Designing a nanobody against a DUF2199 domain-containing protein

A phenylalanine on a helix near the target's C-terminus is the landmark of this site, which also takes in a strand bearing small alanines and several charged residues. The target is a DUF2199 domain-containing protein from Bacteroidota, possibly one domain of it, and the binder is a 115-residue nanobody. All structures and binding effects here are predicted by computation, not measured.

Target sequence: MKYLCSICGKEHEEWPAIAWTSPTSYNELTDVEKNTCGELSEDYCIIRYPDQTDYFIRAVLIQDVTDNCQNLDYGVWVSLSEKSFEDYRQRHNTHEDREATYFGYLNTIPPEYDFINGIKTNVVVSNGINRPEVIPHQSDQDQIPFIQDYFNGITTQEALNRIKQFDSK

Starting nanobody: QVQLQESGGGLVQAGGSLRLSCAASGSIFEGNKVTWYRQAPGKQREWVATMDTDGSLSYASSVEGRFTLSRDNAKNTVYLQMNSLKPEDTAVYYCNLWVNLLEYWGQGTQVTVSS

Numbering is sequential along each chain and follows no antibody scheme. At the start, the binder's CDR3 loop lies along the target strand, with Leu101 and Glu103 making backbone hydrogen bonds to target Ala19 and Ala17. Binder framework residues reach target Met1, Glu42 and His92. Each design alters the working design, the best so far, which is initially the starting nanobody.

1. Q: What does p.Glu103His/p.Tyr104Phe, at the end of CDR3, do?
A: Predicted affinity decreases sharply, and the changes are dropped. Binder Glu103 had a salt bridge to target Arg58, while Tyr104 rested on target Pro16. Histidine gives up the negative charge and phenylalanine the hydroxyl. Either loss might matter, but the variant has no reliable pose to examine.

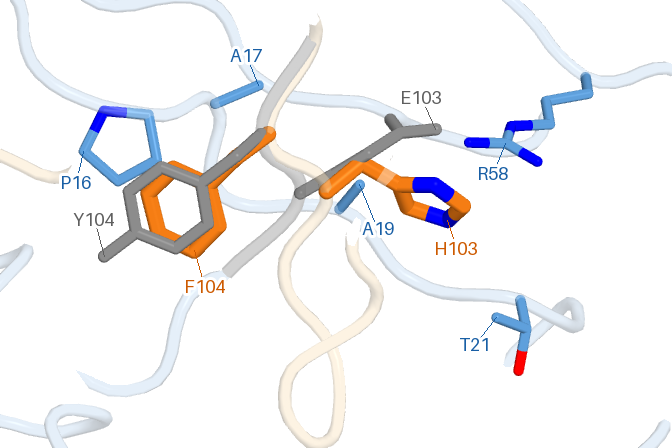
Changes p.Glu103His/p.Tyr104Phe overlaid on the earlier pose near target Pro16, Ala17 and Arg58, with old side chains gray, new ones orange and target residues blue. Each close-up shows one of several predicted models, with close polar atoms joined by dashes; the text goes by what most predictions agree on, which may be fewer bonds.

2. Q: How does p.Trp98Tyr, in CDR3, fare?
A: It comes out ahead in the prediction and becomes the working design. Tryptophan lay against target Ala19, Thr21 and Arg58. The smaller tyrosine keeps the alanine and threonine contacts and hydrogen-bonds to the arginine. Binder Lys33 also gains a salt bridge to target Glu42, and Leu101 reaches target Ile18, so the benefit may come from how the surrounding residues settle.

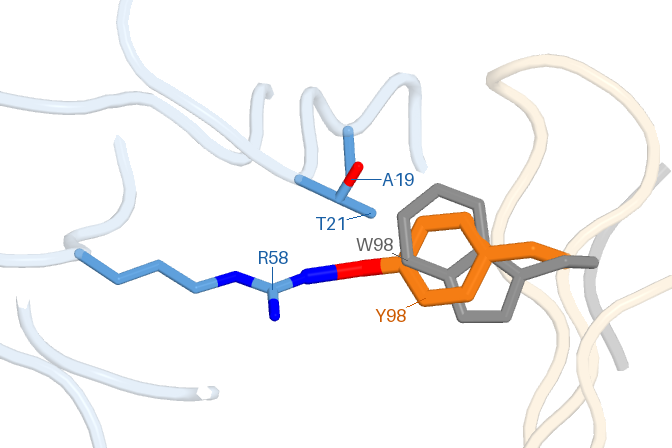
Change p.Trp98Tyr beside target Ala19, Thr21 and Arg58.

3. Q: What follows from p.Thr50Pro/p.Leu101Ala, in CDR2 and CDR3?
A: The calculation favors the pair, and both carry forward. Binder Pro50 sits against target Glu42, where threonine had no lasting contact, although Tyr37 loses its hydrogen bond to that glutamate. Ala101 gives up leucine's contacts with target Ile18 and Trp20 but still touches Phe166 and bonds to the Ala19 backbone. A large side chain seems unnecessary there, though neither change can take the credit alone.

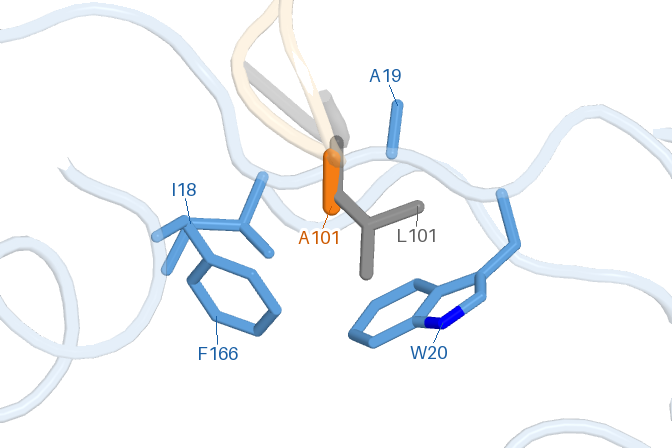
Change p.Leu101Ala among target Ile18, Ala19, Trp20 and Phe166.

4. Q: Where does p.Ile28Thr/p.Asn100Gln, in CDR1 and CDR3, leave the binder?
A: Predicted affinity increases, making this the working design. Binder position 28 has no stable target contact in either form. Gln100, a longer amide, touches target Phe166 and hydrogen-bonds to its backbone just as asparagine did. In the framework, Gln44 exchanges target Arg98 for His92 and Ile129, and Arg45 loses a hydrogen bond to target Asn130. These contacts offer no clear explanation for the gain.

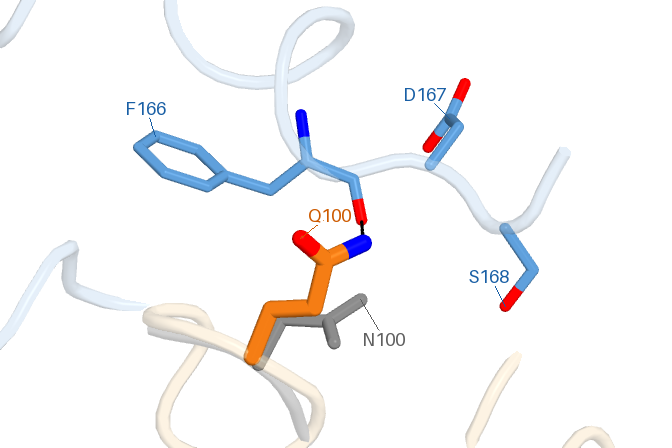
Change p.Asn100Gln near target Phe166, Asp167 and Ser168.

5. Q: How does p.Pro50Thr/p.Ser58Glu/p.Gln100Ser, in CDR2 and CDR3, compare?
A: It falls behind in the prediction and is set aside. Binder Thr50 only grazes target Glu42, against which proline sat. The short Ser100 still touches target Phe166 but lacks the hydrogen bond. Binder position 58 stays clear of the target throughout. Looser contact may be the cost, but it cannot be assigned to one change.

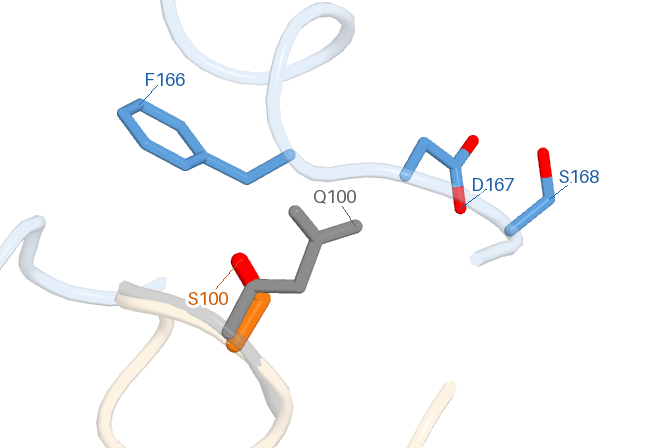
Change p.Gln100Ser near target Phe166, Asp167 and Ser168.

6. Q: What is the effect of p.Lys33Ile/p.Tyr98Phe/p.Val99Ile, in CDR1 and CDR3?
A: The calculation strongly disfavors it, so the working design stands. No trustworthy pose emerges. Isoleucine cannot replace binder Lys33's salt bridge to target Glu42, and phenylalanine lacks the hydroxyl Tyr98 offered target Arg58. Val99 only brushed target Ser168. The lost polar pairings are plausible causes.

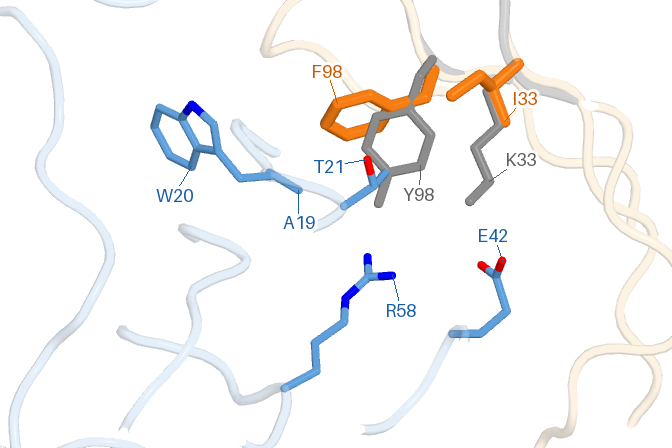
Changes p.Tyr98Phe/p.Lys33Ile overlaid on the earlier pose near target Thr21, Glu42 and Arg58.

7. Q: What happens with p.Gln100Leu, in CDR3?
A: Predicted affinity decreases steeply, and glutamine stays. Leucine cannot hydrogen-bond to the target Phe166 backbone, and the binder's placement becomes uncertain. Yet serine lacked that bond in design 5 and kept a pose, so leucine's branched, hydrophobic bulk may be the greater problem.

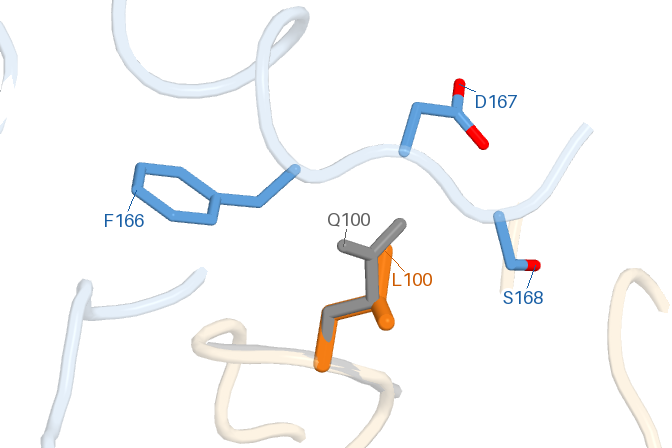
Change p.Gln100Leu near target Phe166, Asp167 and Ser168.

8. Q: How is p.Gln100Asp/p.Leu102Tyr, both in CDR3, received?
A: It finishes far behind in the prediction and is discarded. Binder Leu102 nestled among target Pro16, Ile163 and Phe166, a hydrophobic patch that tyrosine may overfill. Aspartate cannot donate glutamine's hydrogen bond and brings negative charge near target Asp167. Without a dependable pose, both explanations are conjecture.

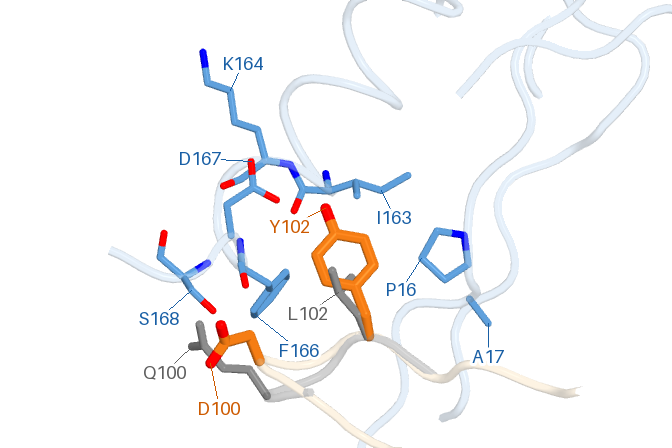
Changes p.Leu102Tyr/p.Gln100Asp overlaid on the earlier pose near target Pro16, Ile163, Phe166 and Asp167.

9. Q: What does p.Gln100Gly/p.Ala101Met, in CDR3, bring?
A: Predicted affinity is about level, and the working design is retained. Binder Gly100 loses touch with the target, while Met101 preserves alanine's contacts and adds target Trp20. Framework Gln39 gains a hydrogen bond to target Gly128, and Gln44 leaves target Ile129 and bonds to Tyr88 and Asn130. Gains and losses may cancel, and Gln100's hydrogen bond appears dispensable.

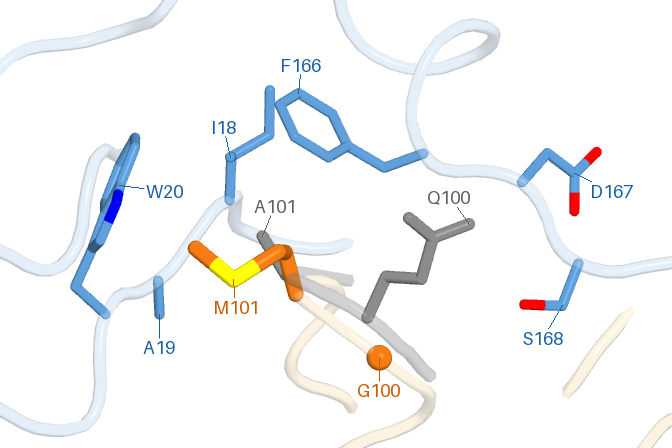
Changes p.Ala101Met/p.Gln100Gly near target Ala19, Trp20 and Phe166.

10. Q: What comes of p.Lys33Tyr, in CDR1?
A: It is heavily disfavored by the calculation, and lysine remains. Binder Lys33 paired with target Glu42, whereas tyrosine is bulky and uncharged, and the variant finds no convincing pose. This single change suggests that the acidic spot suits a flexible, positive partner, which also fits design 6.

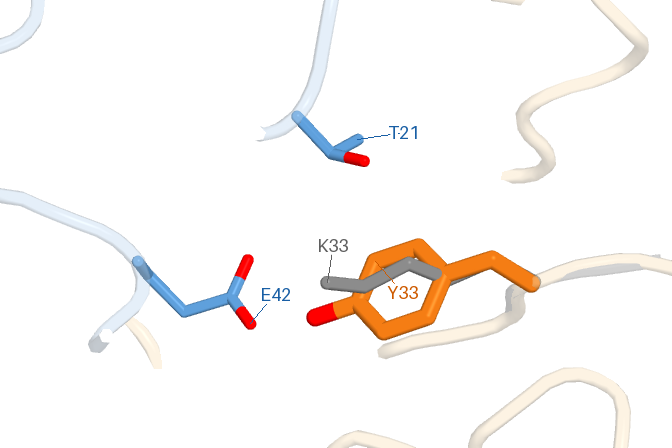
Change p.Lys33Tyr overlaid on the earlier pose near target Thr21 and Glu42.

11. Q: How does p.Tyr98Trp/p.Ala101Tyr/p.Leu102Met, all in CDR3, perform?
A: Predicted affinity decreases greatly, and nothing is kept. The binding position is unresolved. Tryptophan undoes design 2 beside target Arg58, tyrosine puts a ring where alanine met target Phe166, and methionine alters the shape presented to target Pro16 and Ile163. Together they may crowd the loop against the strand.

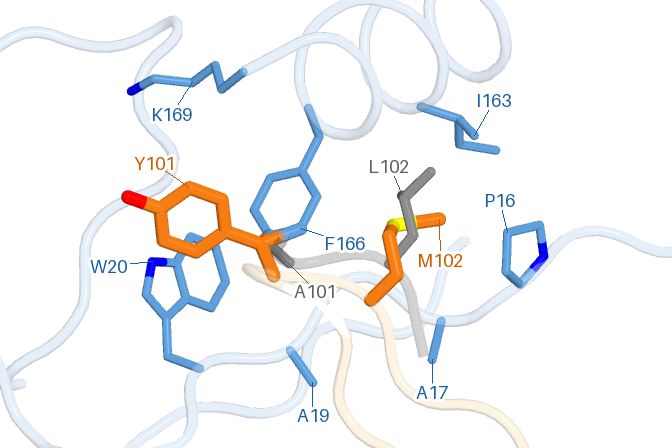
Changes p.Ala101Tyr/p.Leu102Met near target Pro16, Trp20, Ile163 and Phe166.

12. Q: What results from p.Tyr98Ile/p.Leu102Pro, in CDR3?
A: The pair trails by a wide margin in the prediction and is not adopted. Isoleucine removes the hydrogen bond to target Arg58. Proline shortens the side chain facing target Ile163 and Phe166 and constrains the backbone between the residues that pair with the target strand. That could disturb the pairing, though no reliable pose is available to check.

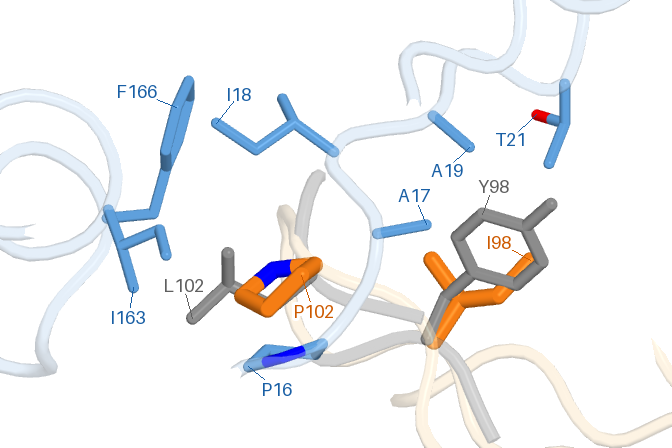
Changes p.Leu102Pro/p.Tyr98Ile overlaid on the earlier pose near target Pro16, Ala19, Ile163 and Phe166.

13. Q: How does p.Asp52Glu/p.Tyr98Ile/p.Gln100Ser, in CDR2 and CDR3, turn out?
A: Predicted affinity increases, and all three changes enter the working design. The contacts do not explain why. Binder Ile98 only skims target Ala19, Thr21 and Arg58, Ser100 scarcely meets target Phe166, and Glu52 approaches the like-charged target Glu42, which aspartate did not. Binder Glu103 now rests on target Ala17 but loses its Arg58 salt bridge, and Gln44 loses its bond to target His92. Since Ile98 is tolerated here, Pro102 becomes the likelier liability in design 12.

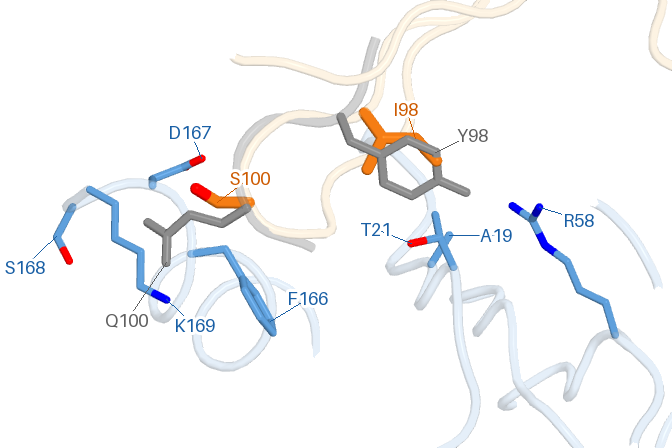
Changes p.Tyr98Ile/p.Gln100Ser near target Ala19, Thr21, Arg58 and Phe166.

14. Q: What does p.Lys33Leu/p.Pro50Leu/p.Leu102Val, spanning all three CDRs, do?
A: The calculation disfavors it severely, leaving the working design unchanged. Binder Lys33 sat near the like-charged target Arg58, but replacing it also removes the salt bridge to Glu42. Leu50 adds bulk beside that glutamate, and valine may be too short for the patch around target Ile163. With the pose uncertain, these effects cannot be separated.

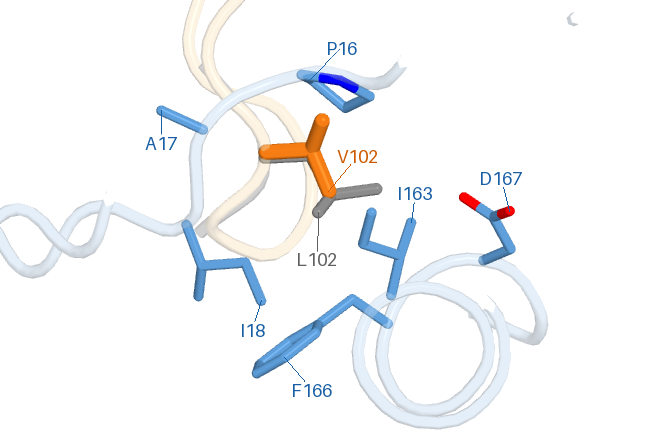
Change p.Leu102Val overlaid on the earlier pose near target Pro16, Ile163 and Phe166.

15. Q: How does p.Ser100Tyr/p.Ala101Ile/p.Leu102Tyr, in CDR3, fare?
A: It comes out far behind in the prediction and is rejected. Serine, alanine and leucine all bordered target Phe166, and each gives way to something larger. No credible pose forms, perhaps because the loop can no longer approach the helix and strand together.

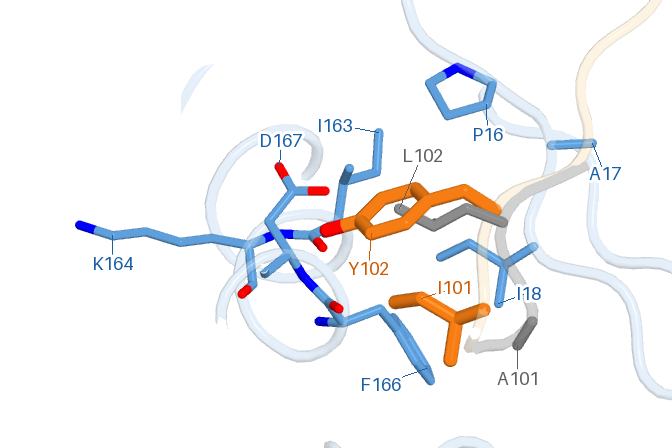
Changes p.Leu102Tyr/p.Ala101Ile overlaid on the earlier pose near target Pro16, Ile163 and Phe166.

Design 13 is the overall best, far ahead of the start in the prediction and with a confidently modelled interface. It carries p.Ile28Thr/p.Thr50Pro/p.Asp52Glu/p.Trp98Ile/p.Asn100Ser/p.Leu101Ala.

Final nanobody: QVQLQESGGGLVQAGGSLRLSCAASGSTFEGNKVTWYRQAPGKQREWVAPMETDGSLSYASSVEGRFTLSRDNAKNTVYLQMNSLKPEDTAVYYCNLIVSALEYWGQGTQVTVSS

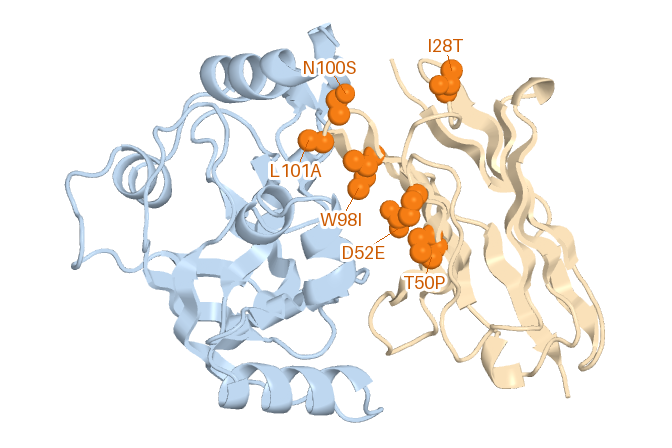
The whole final complex, with the target pale blue, the binder pale orange and side chains that differ from the start as orange spheres.

The predictions favor a CDR3 that pairs its backbone with target Ala19 and Ala17 through binder positions 101 and 103. Between them they favor leucine at 102, against target Pro16, Ile163 and Phe166. Every design replacing it fares much worse, though always with other changes present. Binder Glu103 and Tyr104 are best retained too, having only been altered together.

At target Glu42, the predictions favor the positive binder Lys33, with compact Pro50 nearby. Binder position 98 accommodates tyrosine or isoleucine, depending on context. Position 100 accepts neutral polar residues or glycine, and 101 accepts alanine or flexible methionine. The calculations argue against uncharged replacements at 33, leucine at 100 and, less directly, aspartate at 100 or aromatic bulk at positions 100 to 102.